Interviewer: A helix-borne histidine sits amid the binding site on this target, a BolA family transcriptional regulator from Alphaproteobacteria.

The target sequence: MGLEQQINDALVSALSPTALAVINESHKHAGHSGDDGSGESHWRVEITAPALDGKSRIAKHRAIHAALGTDIIGRIHALSLQIS

The starting binder, a nanobody: EVQLVESGGGLVQPGGSLTLSCAASGFTFSDYFMAWYRQAPGKKRELVAFIYDNGGTNYMDSVKGRFTISRDNAKNSVYLQMNSLRAEDTAVYYCAASETEGFGTSWGQGTLVTVSS

Folding the sequences together gives this model.
């Protein structure tokens, strides 16, 4: 299972989002920051989830980070979050 | 301007213990998630332990129960207490800081831990 699907599944399972987009941005960083050359190093997540409502900005980021878990977090180089 | 300086690495026998330290500067430390990664010769760098701004922690399975990550926000420092060390723990250990706006990672220069009898 590819990393896109793993990110999607982890976020759906933990946060039950009403909107979710998982976007591979690795091509924007190829060449200079492509330490592993995997094509799976840089990601953007756009997410809306009722489970995040009322949380501070840092608490929303913690919740998303925790939902992904150490395996996914350890495999990516950068993750950009758009939380609406 | 982000600076991370690791220390505390060395040679230790199997079953032994070692404490790694990381001094951080150039950012608001209490707002960052902090981590230790390691890289053994010929292997990819791997996440060892992670600590959130609020003190919550996560560990890779092979180190659970043996390693403890902690942070001291007053001293801008993160620590890794390593107990019951094994030969497979031999690696260069890197302190890392992750932005709370996203997971961009800044790295230190690393400190070598060698576990050998």
């Amino acid at each position: 299972m590819g990393l896109e699907q793993q990110i999607n599944d982890a976020l759906v399972s933990a946060l039950s989002p009403t909107a979710l987009a998982v976007i591979n941005e690795s091509h924007k960083h190829a060449g200079h920051s492509g330490d592993d050359g995997s094509g799976e190093s840089h990601w953007r997540v756009e997410i809306t989830a009722p489970a995040l409502d009322g949380k501070s900005r840092i608490a929303k980021h913690r919740a998303i980070h925790a939902a992904l878990g150490t395996d996914i977090i350890g495999r990516i180089h950068a993750l950009s979050l758009q939380i609406s | 301007e982000v600076q991370l300086v690791e220390s505390g690495g060395g040679l230790v026998q199997p079953g032994g213990s070692l404490t790694l330290s990381c001094a951080a500067s150039g950012f608001t430390f209490s707002d960052y998630f902090m981590a230790w990664y390691r890289q053994a010769p010929g292997k990819k760098r791997e996440l060892v332990a992670f600590i959130y701004d609020n003190g919550g922690t996560n560990y890779m399975d092979s180190v659970k129960g043996r390693f403890t990550i902690s942070r001291d926000n007053a001293k801008n420092s993160v620590y890794l207490q390593m107990n019951s060390l094994r030969a497979e723990d031999t690696a260069v250990y890197y302190c890392a800081a992750s932005e709370t706006e996203g997971f961009g990672t800044s790295w230190g220069q690393g400190t070598l831990v060698t576990v050998s009898s």

How should we read the comparisons?

Designer: Every structure and every effect on binding comes from computation rather than experiment. Each step modifies the best design so far and is compared with it. Numbering is sequential along each chain, following no antibody scheme.

Interviewer: What does p.Phe33Gln do in CDR1?

Designer: It ranks worse. The binder's Phe33 rests against target Ile58, His61, Arg62 and His65, while the glutamine variant has no reliable pose. A flexible polar side chain probably covers this helical surface less well than a ring.

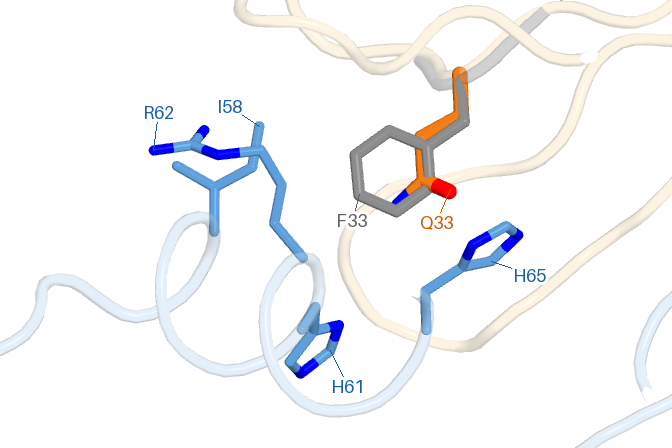
The p.Phe33Gln variant is laid onto the earlier pose, with the old side chain gray, the new one orange, and target Ile58, His61, Arg62 and His65 blue. Dashes in these pictures mark polar contacts in a single prediction; the discussion ignores those that don't recur across predictions.

Interviewer: And p.Tyr59Glu in CDR2?

Designer: That is computed to be unfavorable. The tyrosine only grazes target Thr70, yet with glutamate the binder cannot be placed confidently. So faint a contact doesn't explain the loss.

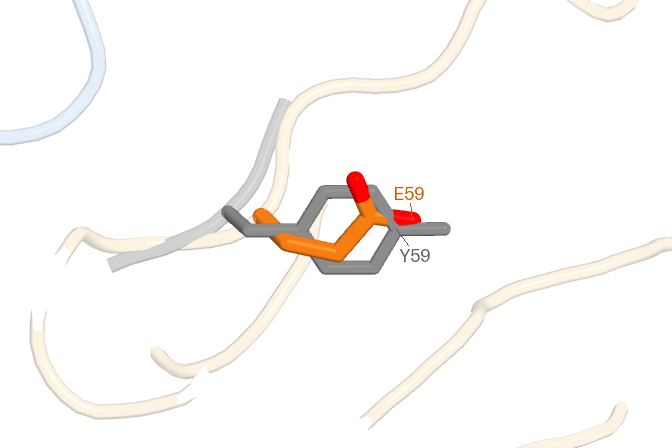
The p.Tyr59Glu variant is laid onto the earlier pose, with no target residue near enough to draw.

Interviewer: What about p.Phe33Trp?

Designer: It is predicted to strengthen binding and is carried forward. Tryptophan meets the same target residues as phenylalanine, plausibly covering them more fully with its larger ring system. In CDR3, the binder's Gly102 also gains a backbone-to-backbone hydrogen bond with Leu79, on a target strand.

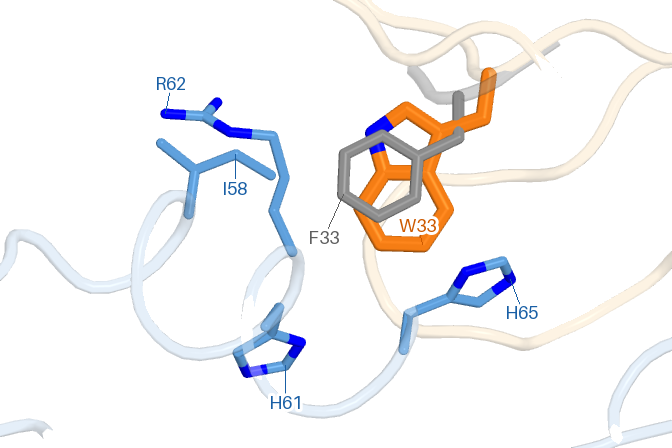
The p.Phe33Trp substitution appears with target Ile58, His61, Arg62 and His65.

Interviewer: How does p.Asn58Thr fare in CDR2?

Designer: It ranks far worse. The binder's Asn58 lies against Thr70 on a target helix, and the variant yields no trustworthy pose. Threonine branches close to the backbone, which may fit poorly here.

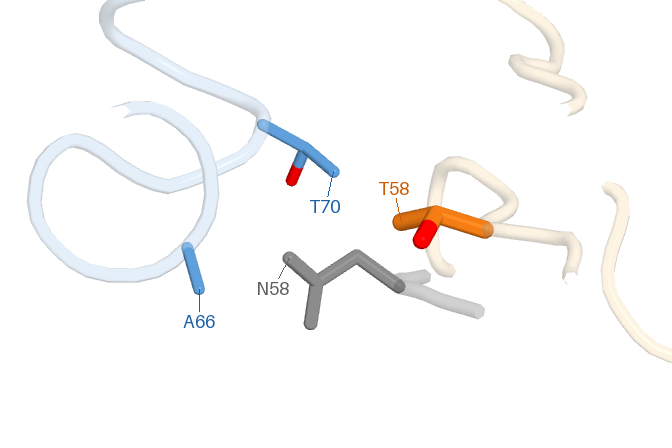
The p.Asn58Thr substitution appears beside target Ala66 and Thr70.

Interviewer: And p.Phe50Tyr, also in CDR2?

Designer: It is predicted to destabilize the complex greatly. The binder's Phe50 leans on target His65. Tyrosine adds only a hydroxyl, which might be hard to accommodate, but without a dependable pose that remains a guess.

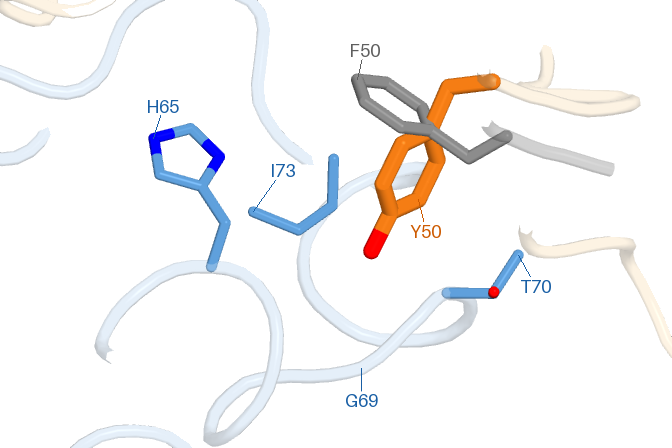
The p.Phe50Tyr substitution is shown with target His65, Gly69, Thr70 and Ile73.

Interviewer: What happens with p.Phe50Ile?

Designer: That ranks far worse too. Replacing the ring that meets target His65 again leaves the binder's placement uncertain. Being hydrophobic is apparently not enough at this position.

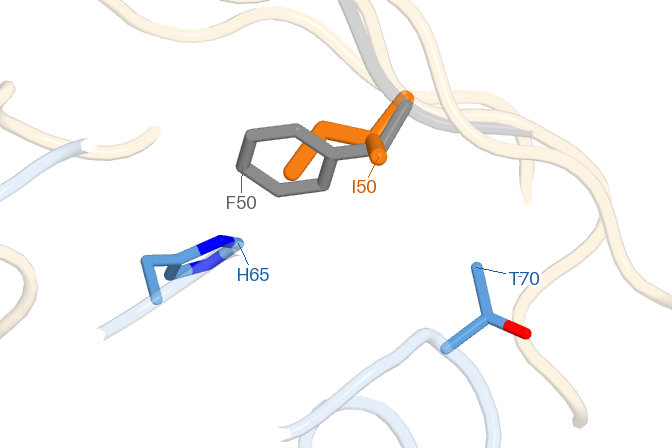
The p.Phe50Ile variant is overlaid on the earlier pose near target His65 and Thr70.

Interviewer: And p.Asn58Tyr?

Designer: It is computed to be highly unfavorable, and no convincing pose emerges. The ring may be too bulky for the spot where asparagine meets target Thr70.

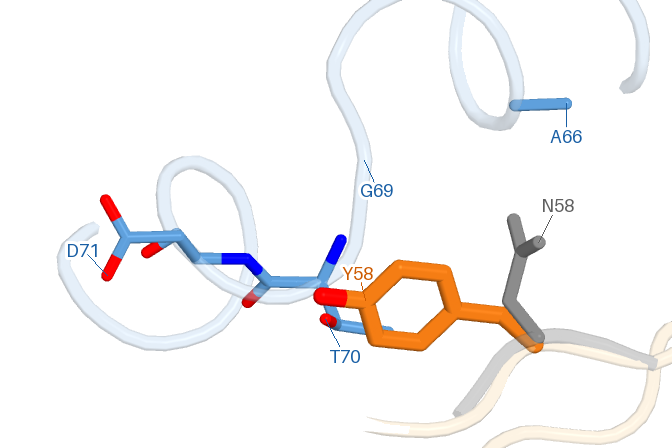
The p.Asn58Tyr variant is overlaid on the earlier pose near target Ala66, Gly69, Thr70 and Asp71.

Interviewer: What about p.Asn58Ser?

Designer: Binding is predicted to weaken. Serine remains polar but only brushes target Thr70, suggesting it lacks asparagine's reach. The best design so far still carries only p.Phe33Trp.

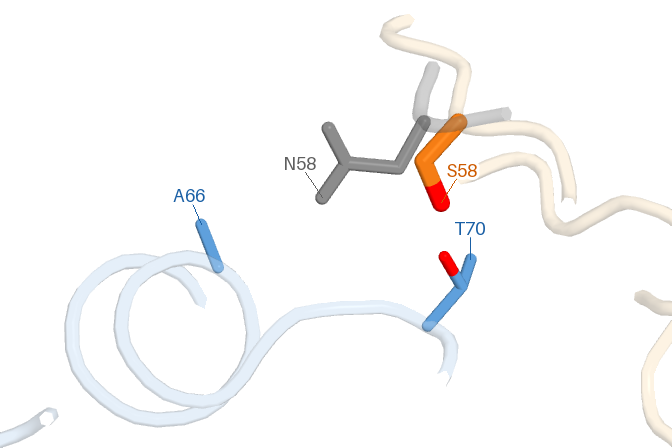
The p.Asn58Ser substitution appears with target Ala66 and Thr70.

Interviewer: How does p.Asn54Asp/p.Gly102Thr/p.Thr105Lys do, spanning CDR2 and CDR3?

Designer: This step is predicted to stabilize the complex, and all three substitutions are kept. Where binder Asn54 simply touched target Arg62, the negative aspartate forms a salt bridge, although binder Asp53 loses its own bridge to that arginine. Thr102 preserves glycine's backbone bond to target Leu79. Lys105 skims target Ile73, Ile76 and His77, where threonine skimmed only His77, and binder Phe103 gains contact with Ile73. No substitution can be credited alone.

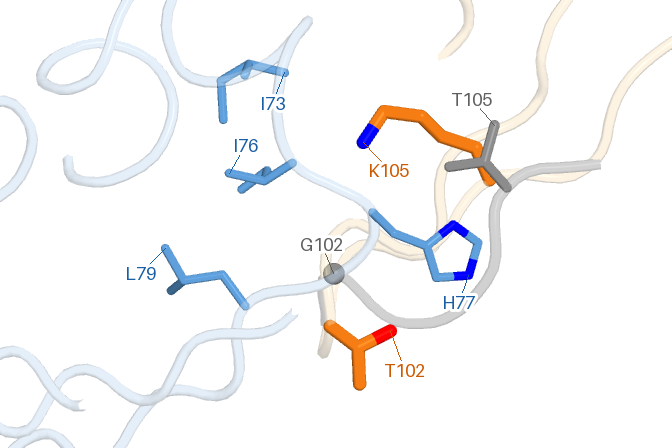
The p.Gly102Thr/p.Thr105Lys substitutions appear with target Ile73, Ile76, His77 and Leu79.

Interviewer: What does p.Phe103Met do in CDR3?

Designer: It is predicted to weaken binding sharply. Phenylalanine nestles among target His65, Ile73, Leu79 and Leu81. Methionine trades Ile73 for His61 and keeps the rest. A rigid ring probably fills this largely hydrophobic patch between helices and strand better than a flexible chain.

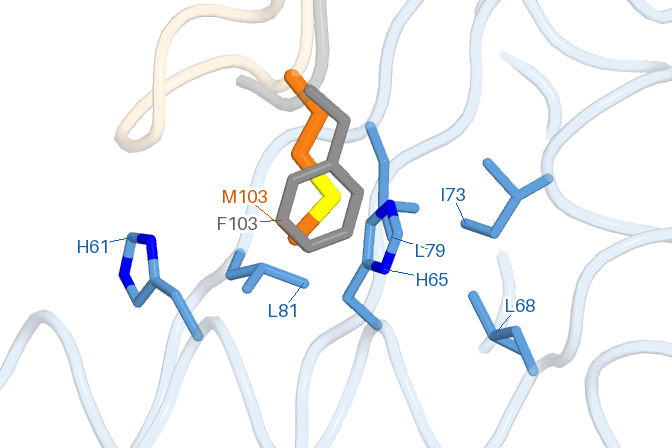
The p.Phe103Met substitution is shown among target His61, His65, Leu68, Ile73, Leu79 and Leu81.

Interviewer: And p.Phe50Thr?

Designer: It ranks about the same, so phenylalanine stays. Threonine still contacts target His65, while the binder's framework Leu47 loses touch with target Gly74. A ring thus seems dispensable here, though the contacts don't explain why threonine is tolerated when isoleucine, in an earlier background, is not.

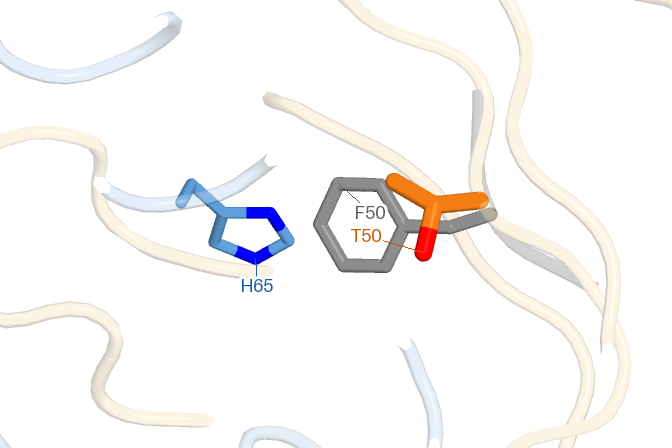
The p.Phe50Thr substitution appears beside target His65.

Interviewer: What does p.Asn58Ser do in this newer background?

Designer: It is computed to be roughly neutral and is not kept. Serine again hardly reaches target Thr70, and binder Tyr52 loses its hydrogen bond to the backbone of target Ala66. The cost of serine apparently depends on the surrounding design.

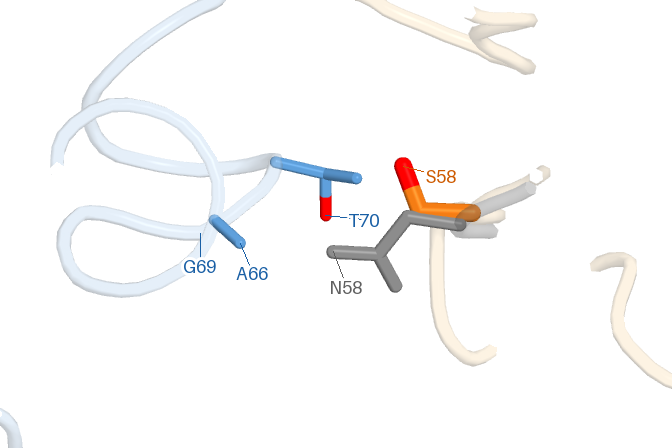
The p.Asn58Ser substitution is shown with target Ala66, Gly69 and Thr70.

Interviewer: How about p.Thr102Val?

Designer: It ranks far worse. Valine swaps a hydroxyl for a methyl, yet the backbone bond to target Leu79 survives. Binder Lys105 gains a hydrogen bond to the backbone of target Ile73, and Tyr52 loses its bond to target Ala66. That loss also occurs in the preceding neutral step, so the contacts leave this penalty unexplained.

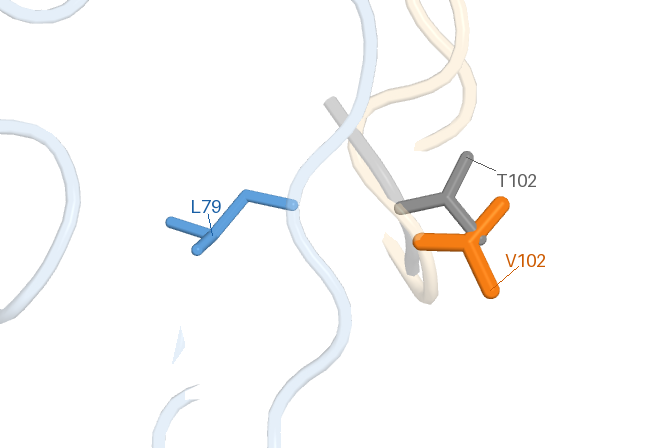
The p.Thr102Val substitution appears beside target Leu79.

Interviewer: And p.Tyr52His in CDR2?

Designer: It is computed to be favorable and joins the best design so far. Like tyrosine, histidine lies against target Arg62 and His65 and hydrogen-bonds to His65, but it gives up the bond to Ala66. Binder Trp33 regains contact with target Ile58, which had lapsed, and Phe50 reaches target Gly69 and Thr70. The smaller ring may let its neighbors settle closer.

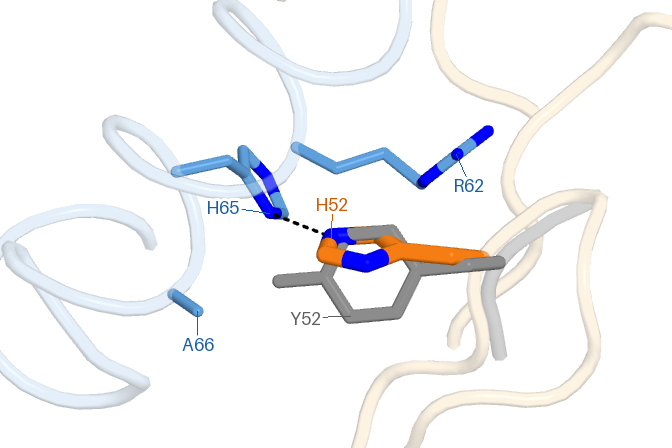
The p.Tyr52His substitution appears with target Arg62, His65 and Ala66.

Interviewer: What about p.Asp53Lys/p.Asn58Ser/p.Glu101Asp, across CDR2 and CDR3?

Designer: Together they are predicted to destabilize the complex severely. In the best design so far, Asp53 again forms a salt bridge with target Arg62, Asn58 meets target Thr70, and Glu101 pairs with target Arg57. The variant has no reliable pose. Lysine may repel Arg62 and the shorter aspartate may fall short of Arg57, but the effects cannot be separated.

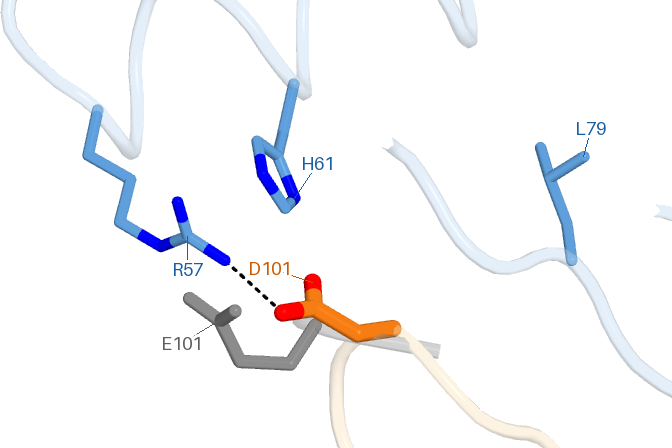
The p.Glu101Asp substitution is shown with target Arg57, His61 and Leu79.

Interviewer: And p.Asp53Ser/p.Thr100Ser/p.Lys105Arg, in the same loops?

Designer: The combination ranks far worse. Ser53 forfeits the salt bridge to target Arg62 and only grazes Ile58. Ser100 keeps its backbone hydrogen bond to target His61 but loses threonine's contact with Ile58. Arg105, like lysine, bonds to the backbone of target Ile76, which binder Phe103 now touches. Meanwhile, Trp33 loses its packing against target Ile58, His61 and Arg62. A loosened hold on that helix is the likely cause, with no single substitution identifiable as responsible.

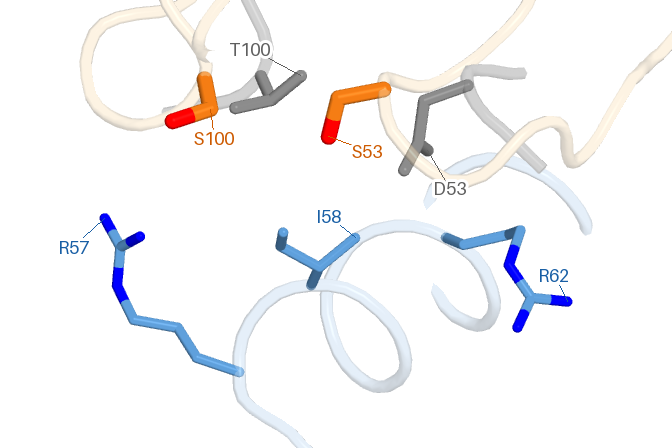
The p.Asp53Ser/p.Thr100Ser substitutions appear with target Arg57, Ile58 and Arg62.

Interviewer: How does p.Phe50Leu fare?

Designer: Binding is predicted to weaken greatly. Phenylalanine now spans target His65, Gly69 and Thr70, whereas the leucine variant cannot be placed with confidence. Its branched shape may fit badly, but threonine's tolerance argues against a simple rule.

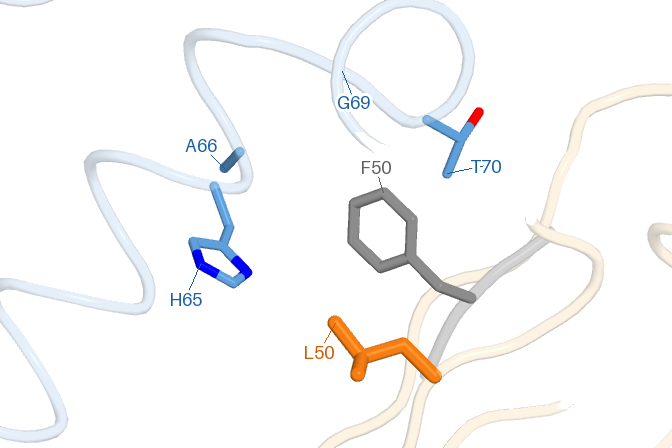
The p.Phe50Leu substitution is shown with target His65, Ala66, Gly69 and Thr70.

Interviewer: And p.Trp33Asp?

Designer: It is computed to be strongly unfavorable, with no dependable pose. Tryptophan covers target Ile58, His61, Arg62 and His65. Despite the nearby arginine, a small acid probably cannot replace that broad surface, in keeping with the glutamine result.

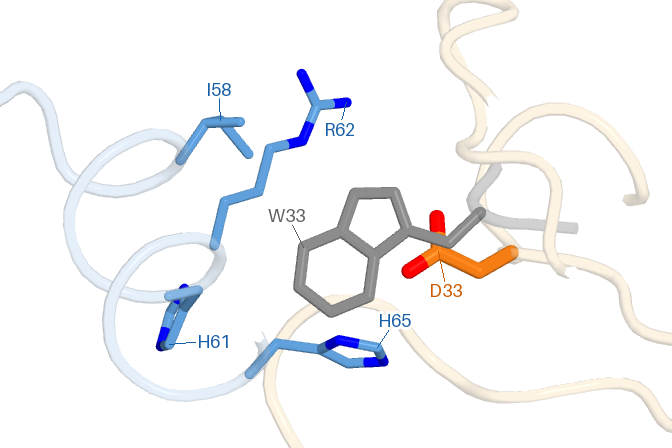
The p.Trp33Asp substitution appears with target Ile58, His61, Arg62 and His65.

Interviewer: Which design is best overall?

Designer: The one carrying p.Phe33Trp/p.Tyr52His/p.Asn54Asp/p.Gly102Thr/p.Thr105Lys. It ranks far better than the start, and its interface is predicted with confidence.

Its sequence: EVQLVESGGGLVQPGGSLTLSCAASGFTFSDYWMAWYRQAPGKKRELVAFIHDDGGTNYMDSVKGRFTISRDNAKNSVYLQMNSLRAEDTAVYYCAASETETFGKSWGQGTLVTVSS

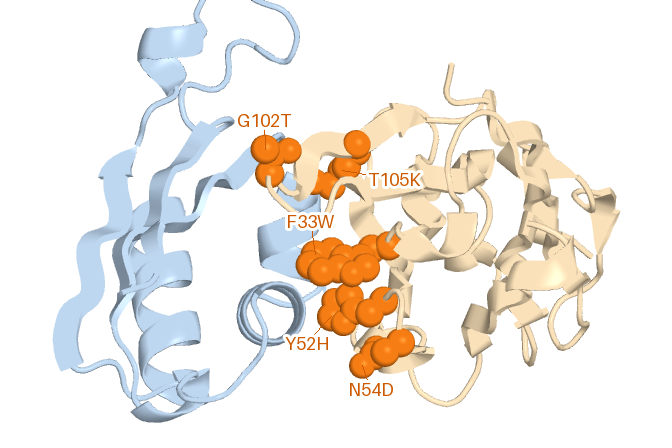
The whole final complex shows the target in pale blue, the binder in pale orange, and side chains that differ from the start as orange spheres.

Interviewer: So what does this target want from a binder?

Designer: The predictions favor rings around target His65: a broad tryptophan at binder position 33, a compact, hydrogen-bonding histidine at 52, and phenylalanine at 103 reaching the strand's leucines. They favor acids at 53 and 54 facing target Arg62 and at 101 facing Arg57, along with threonine at 100 and lysine at 105, although that evidence comes only from combined substitutions. Position 102 pairs its backbone with target Leu79 and does better with threonine than valine. Around target Thr70, the models favor asparagine at 58 and phenylalanine at 50, where threonine is also tolerated, while framework Leu47 adds packing that no substitution tests.

They disfavor glutamine or aspartate at 33, methionine at 103, threonine or tyrosine at 58, and tyrosine, isoleucine or leucine at 50. At this site, even substitutions that look conservative can carry a large predicted cost to binding.